The target is 1-(5-phosphoribosyl)-5-[(5-phosphoribosylamino)methylideneamino] imidazole-4-carboxamide isomerase, from Pseudomonadota.

Target sequence: MRLFQGDFDRQTIYGKDPVALAGSYQTMGFSNLHIVDLDGARSGQQENQAIIRSIIDSSELAVQVGGGIRSAQQLESWLDAGVARVVIGSLAIIRPRLVSEWLVSYGPEKIVLALDVTLDETGTPQLATHGWTRPGNITLWQCIDTYLDVGLQHVLCTDISRDGAMTGPNIELYAQLIGKYPQIQLQASGGVRDINDLKALDRIGLPAAISGRALLDGKIDSTELTTFLPAA

Starting nanobody, numbered sequentially along the chain: QVQLVESGGGLVQVGGSLRLSCVVSGSVSISAYIGWYRQAPGKRREMVADIFRFGGAEYAGSVKGRFTISRDNAKKTSYLQMNNVKPEDTGVYYCRLLSRGIYWGQGTQVTVSS

Structure prediction before any mutation:
């Protein structure tokens, strides 16, 4: 299982030295940065891209970025900045034909679908629509099946009922995803409390996990992460 | 090799009906989306209708309620039923398949006469 650095956010980008911080994560053994929450600053998108380009040019890190991407121009701008992948969230639910065209046109290896779910009363993962009122629920399974037809490779799945809830990751959900979609490069996010949760995710054969609050809060130190990071 | 072959175009009178067919052949299944686009002389190609593999059709506002898209996955065929046609429906109609690639047919002419 690969561990992505997921604590690199908008406040970090505008911090004292984001390039040096990214270099320190590479020295720890991270090979991937997961950078989201870049939405909301109209004047800041070009500045964000310049900072991300500086990180890419000064390191061996693969960077994936997301937040507010709604047009092909925005997606192309990030790819031109040298990001490894662009993370698409609610647009994948709202405009599935457009996102399907992007997977084909830009390559499925360049796009991550970030699919937030909640479990219903029968345990079925339902997609969260983030302020869209949509009659009838769309399940995680229906969404992934749709995109497999156009070559979907990368899925980031978050059980939003467990995000920040200190109850651990949804191991059963991720095990079902791995069993049902072995061709998908699955990234898990949310609910990691300690190293034992990372070990549980690794035991089920998960390809990747996003490190969150637990690393930042010191609950998992760098010596505990050695198993999940390549030797420097 | 993937081929899309449209048929059923021709001359139709205002208020009339016409049915277009698109047959997909080759190593690709009719998977994610199959749809119909049209191009009038001097204009950009525009989406007319599109249908997902398990149903769920989308229509341009100008044809909603008049045109119906359907698909037969076993025959690898899409149909566009054009009812109550108008002069602005005149153009070349192209079939498009969205799967692991984007594939286009060569087009079929529809001419609406008064």
């Amino acid at each position: 299982m690969r561990l992505f650095q997921g604590d690199f956010d908008r406040q970090t980008i505008y911090g004292k030295d984001p390039v040096a911080l990214a270099g320190s994560y590479q020295t720890m053994g991270f090979s991937n940065l997961h950078i989201v929450d870049l939405d909301g600053a109209r004047s800041g998108q070009q500045e964000n891209q310049a900072i991300i380009r500086s990180i890419i040019d000064s390191s061996e890190l693969a960077v994936q970025v997301g937040g507010g991407i709604r047009s092909a121009q925005q997606l192309e701008s990030w790819l031109d900045a040298g990001v490894a992948r662009v993370v698409i969230g609610s647009l994948a639910i709202i405009r599935p034909r457009l996102v399907s065209e992007w997977l084909v046109s830009y390559g499925p290896e360049k796009i991550v679908l970030a699919l937030d779910v909640t479990l219903d009363e029968t345990g079925t993962p339902q997609l969260a629509t983030h302020g869209w009122t949509r009659p009838g629920n769309i399940t995680l399974w229906q969404c992934i099946d749709t995109y497999l037809d156009v070559g979907l490779q990368h899925v980031l799945c978050t059980d939003i009922s467990r995000d920040g809830a200190m109850t651990g990751p949804n191991i059963e959900l991720y095990a079902q995803l791995i069993g049902k979609y072995p061709q998908i490069q699955l990234q898990a996010s949310g609910g990691v409390r300690d190293i034992n949760d990372l070990k549980a995710l690794d035991r089920i054969g998960l390809p990747a996990a996003i490190s969150g609050r637990a690393l930042l809060d010191g609950k998992i130190d760098s010596t505990e992460l050695t198993t999940f990071l390549p030797a420097a | 090799q993937v081929q899309l072959v449209e048929s059923g175009g021709g001359l139709v009178q205002v208020g009339g009906s016409l049915r277009l067919s698109c047959v997909v052949s080759g190593s690709v299944s009719i998977s994610a989306y199959i749809g119909w686009y049209r191009q009038a002389p001097g204009k950009r190609r525009e989406m007319v209708a599109d249908i997902f593999r398990f149903g769920g059709a989308e229509y341009a506002g100008s044809v909603k309620g008049r045109f119906t898209i359907s698909r037969d996955n076993a025959k690898k065929t899409s149909y566009l039923q054009m009812n109550n046609v108008k002069p602005e429906d005149t153009g070349v109609y192209y079939c498009r398949l969205l799967s692991r690639g984007i594939y286009w047919g060569q087009g079929t002419q529809v001419t609406v006469s008064s």

All structures and outcomes here are predictions from a structural model, plausible but not checked by experiment.

What happens on mutating the binder's serine 99 to methionine, in CDR3? The mutation is predicted to be strongly deleterious, so the starting design remains the template, the design on which the next step builds. Ser99 only grazes target Val104, Asp149 and Val150, and with methionine the model cannot place the binder reliably. A long side chain may not fit there.

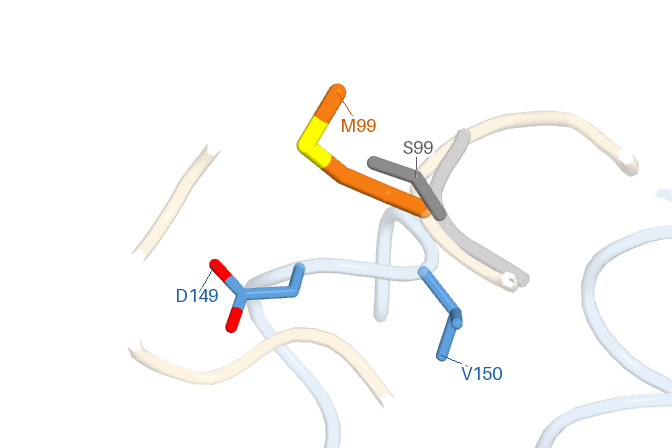
Serine 99 to methionine, with the old side chain in gray, the new one in orange, and target Asp149 and Val150 in blue. Throughout, dashed lines are the polar contacts of just the one model drawn; the text goes by what most predictions agree on, which may be fewer bonds.

How does the binder fare with serine 31 to glutamine in CDR1, plus arginine 96 to glycine and glycine 101 to arginine in CDR3? It ranks far lower, and the template stands. Binder Ser31 and Gly101 make only marginal contact, whereas Arg96 forms a salt bridge with target Glu101, despite lying near the target's positive Arg97. The variant has no dependable pose. Losing that bridge is a plausible cause, though this step cannot separate the three mutations.

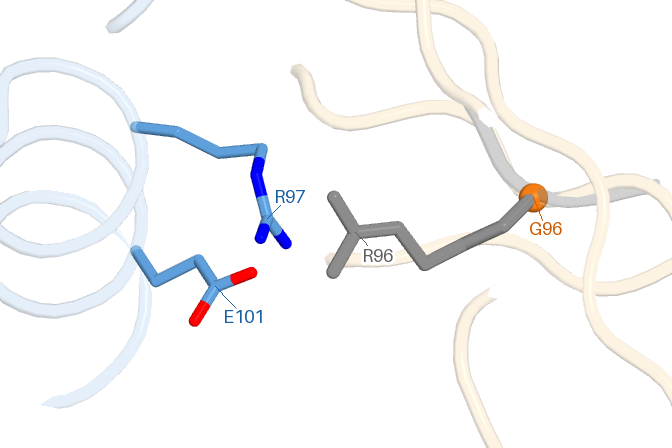
Arginine 96 to glycine, overlaid on the earlier pose, with target Arg97 and Glu101.

What about tyrosine 33 to alanine, in CDR1? The calculation disfavors it, and it is dropped. The binder's ring rests against target Arg97, and without it the binding mode becomes uncertain. A methyl group probably cannot replace the broad surface that tyrosine offers an arginine.

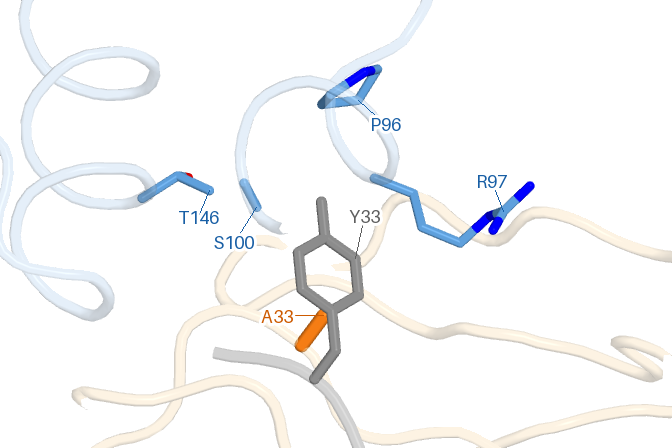
Tyrosine 33 to alanine, with target Pro96, Arg97, Ser100 and Thr146.

What follows from isoleucine 30 to glycine, also in CDR1? The modelled interface improves, and Gly30 enters the template. Ile30 has no consistent contact with the target, while glycine just brushes target Asp149. So light a contact hardly explains the gain, which may instead reflect a freer loop backbone.

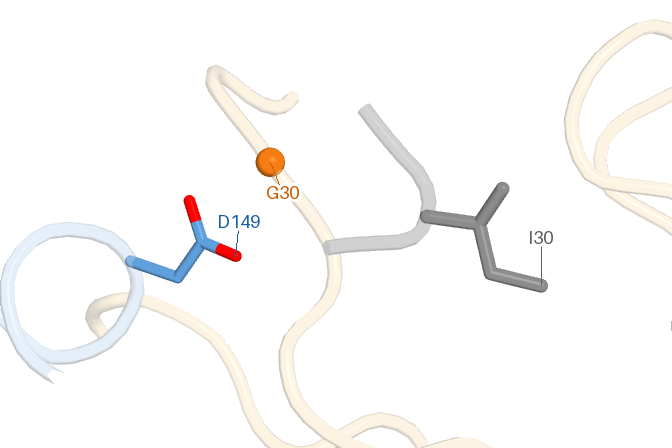
Isoleucine 30 to glycine near target Asp149, with the earlier binder overlaid on the variant's pose.

What does glycine 101 to arginine do on its own? It is computed to be favorable and is kept. Either residue makes only glancing contact with target Val104, but binder Glu58 now lies against target Arg97, suggesting an indirect effect. The earlier triple mutation therefore probably suffers from one or both of its other changes.

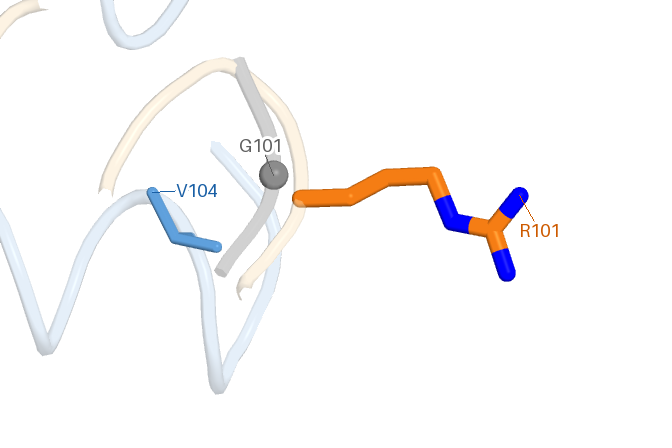
Glycine 101 to arginine, with target Val104.

In CDR2, what is the effect of arginine 53 to leucine? The modelled interface deteriorates sharply, so the template keeps arginine. Binder Arg53 forms a salt bridge with target Asp149, whereas uncharged leucine finds no lasting partner. A new contact between binder Tyr33 and target Ser100 apparently cannot offset the lost charge pair.

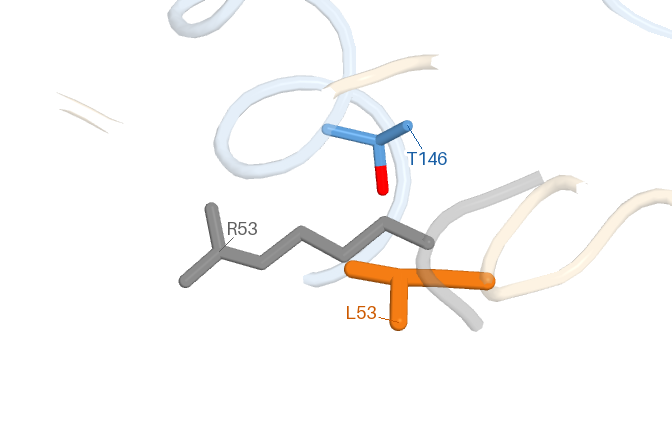
Arginine 53 to leucine near target Thr146, with the earlier binder overlaid on the variant's pose.

And arginine 53 to lysine? This variant ranks higher and becomes the template. Lysine preserves the salt bridge to target Asp149, and binder Tyr33 again gains contact with target Ser100. Since leucine brings that same extra contact, the positive charge is the likely difference between the two variants.

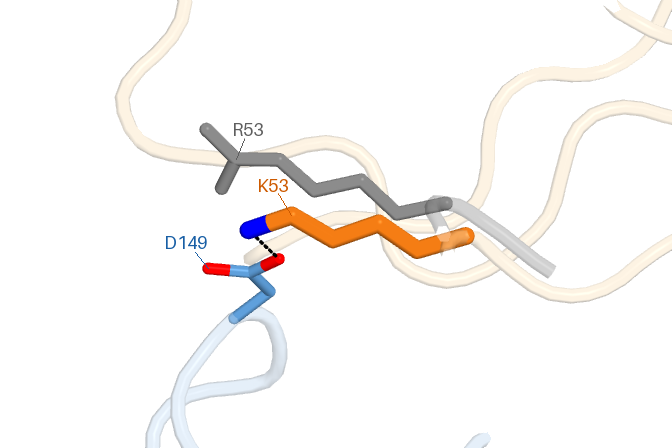
Arginine 53 to lysine, with target Asp149.

How does CDR3 respond to leucine 98 to tyrosine? The mutation is strongly disfavored by the calculation and is set aside. Binder Leu98 nestles against Ser100, Glu101 and Val104 on a target helix, while the tyrosine variant finds no convincing placement. Its long, rigid ring may be too bulky for this spot.

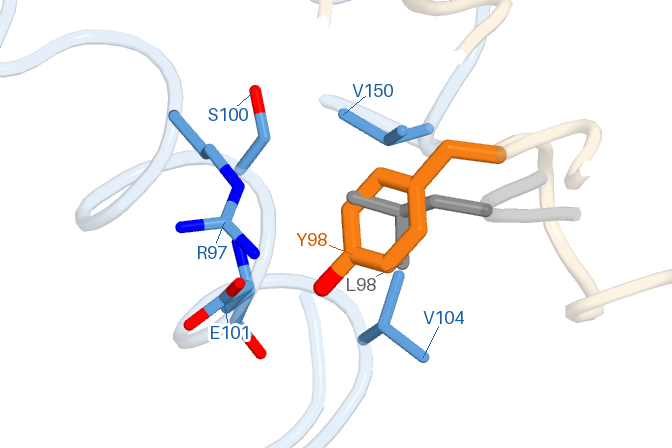
Leucine 98 to tyrosine, with target Ser100, Glu101 and Val104 among the residues drawn.

What comes of serine 99 to tyrosine? It is computed to be unfavorable, and serine stays. In the current template, binder Ser99 hydrogen-bonds to the backbone of target Asp149. Tyrosine trades this bond for packing on the same residue, while binder Arg100 gains a hydrogen bond to the backbone of target Leu148. Together with methionine, this suggests that large residues suit position 99 poorly.

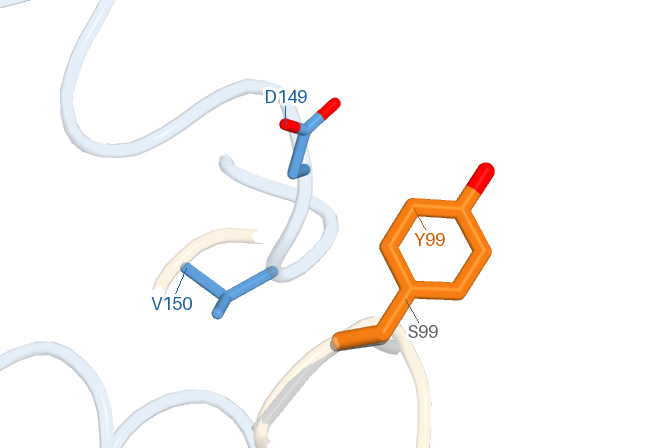
Serine 99 to tyrosine, with target Asp149 and Val150.

What if the mutation is leucine 98 to lysine? The design ranks far lower, leaving the template unchanged. Leucine's packing on the target helix gives way to an unresolved binding mode, even though target Glu101 might seem a partner for lysine. Both replacements at position 98 point to a need for a nonpolar side chain of moderate size.

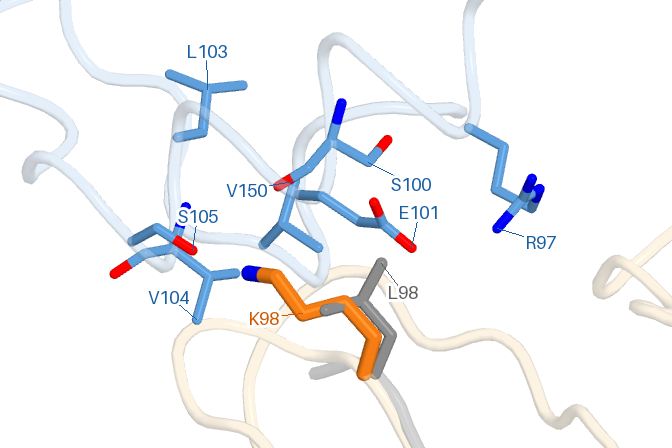
Leucine 98 to lysine, overlaid on the earlier pose, with target residues including Ser100, Glu101 and Val104.

What results from combining phenylalanine 52 to aspartate and phenylalanine 54 to tyrosine in CDR2 with serine 99 to glycine in CDR3? The combination is predicted to be beneficial, and all three join the template. Binder Phe54 has no stable contact, but Tyr54 lies against target Gln142 and Asp145 and hydrogen-bonds to the latter, a role suited to its hydroxyl.

Meanwhile, binder position 52 gives up its packing on target Thr146, which binder Ala32 and Lys53 now touch, and Lys53 also packs against target Asp149. Gly99 lacks serine's hydrogen bond and only skims the target. Binder Asp50 loses its salt bridge to target Arg97 but also its closeness to the like-charged target Glu101, and binder Glu58 stops packing on Arg97. The Tyr54 contacts are an attractive explanation, but no single mutation can be credited.

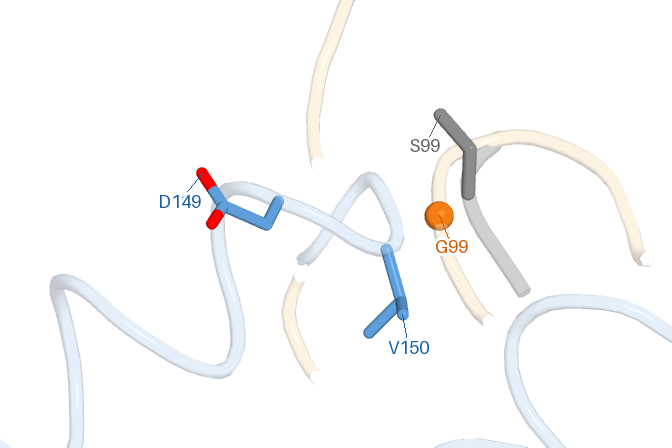
Serine 99 to glycine, with target Asp149 and Val150.

Where does tyrosine 33 to glutamine lead? The modelled interface deteriorates severely, and tyrosine is retained. By now binder Tyr33 leans on target Arg97 and Ser100 and hydrogen-bonds to the Arg97 backbone. Glutamine can also form hydrogen bonds, yet it yields no trustworthy pose. As with alanine, the missing ring seems to matter.

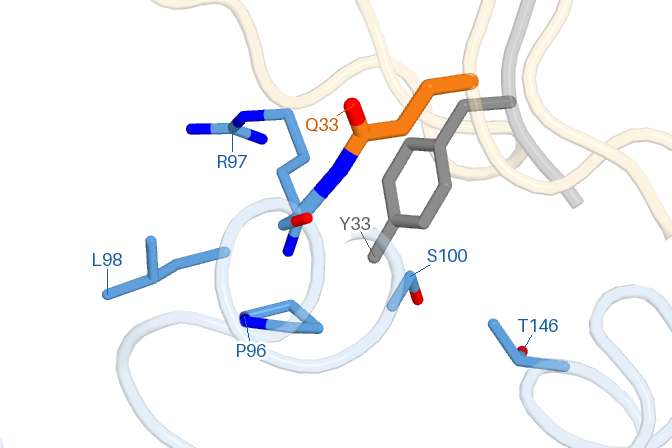
Tyrosine 33 to glutamine, with target residues including Pro96, Arg97 and Ser100.

How does isoleucine 102 to threonine, in CDR3, compare with the template? It is predicted to be about neutral and is not carried forward. Binder Ile102 sits against target Val104, which the smaller, more polar threonine scarcely reaches. This hydrophobic contact appears to contribute little.

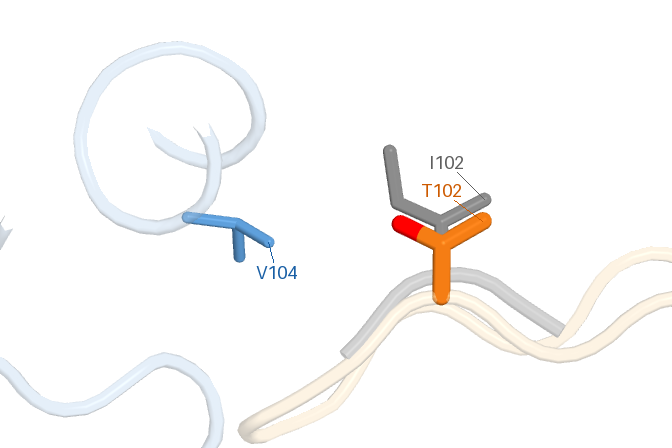
Isoleucine 102 to threonine, with target Val104.

What is the joint effect of lysine 53 to histidine, arginine 96 to phenylalanine and arginine 100 to phenylalanine? The set is computed to be highly unfavorable, and the template holds. Binder Lys53 and Arg96 form salt bridges with target Asp149 and Glu101, respectively. Binder Arg100 lies along target Val150 and Gly151 and shares a backbone hydrogen bond with Asp149. The variant cannot be positioned with confidence. Removing two charge pairs may be responsible, but each mutation's share is unknown.

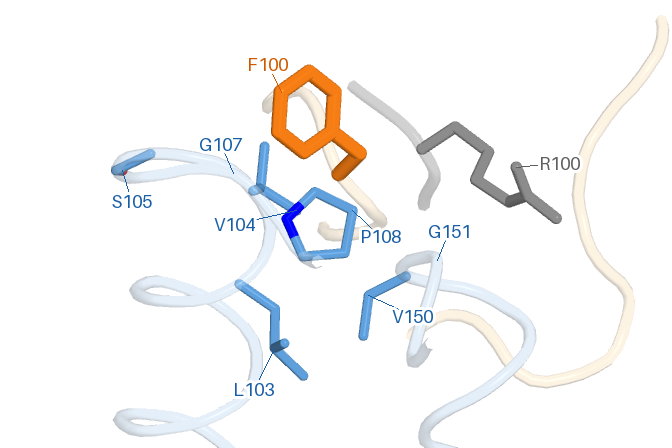
Arginine 100 to phenylalanine, overlaid on the earlier pose, with target residues including Val104, Val150 and Gly151.

The best design carries the new residues Gly30, Asp52, Lys53, Tyr54, Gly99 and Arg101. It ranks far higher than the starting nanobody, and its interface is predicted with confidence.

Its sequence: QVQLVESGGGLVQVGGSLRLSCVVSGSVSGSAYIGWYRQAPGKRREMVADIDKYGGAEYAGSVKGRFTISRDNAKKTSYLQMNNVKPEDTGVYYCRLLGRRIYWGQGTQVTVSS

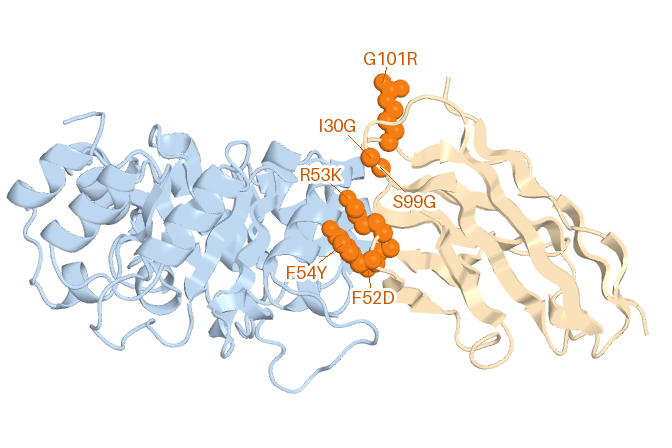
The whole final complex, with the target in pale blue, the binder in pale orange, and side chains that differ from the start as orange spheres.

The predictions favor a binder that spans two helical patches of this target. Against target Arg97 to Val104, they favor tyrosine at binder position 33, leucine at 98 and probably arginine at 96 to pair with target Glu101. Binder Tyr37 and Met47 from the framework, with Asp50 and Glu58 from CDR2, complete the surroundings of target Arg97.

Against target Gln142 to Gly151, they favor a positive residue at binder position 53, preferably lysine, opposite target Asp149. Binder Tyr54 and Arg100 extend this contact, though neither is tested alone. Glycine at 30, arginine at 101 and a small residue at 99 also suit the binder, while 102 tolerates threonine. The calculations advise against removing the ring at 33 or the charge at 53, placing bulk or charge at 98, and putting a large side chain at 99.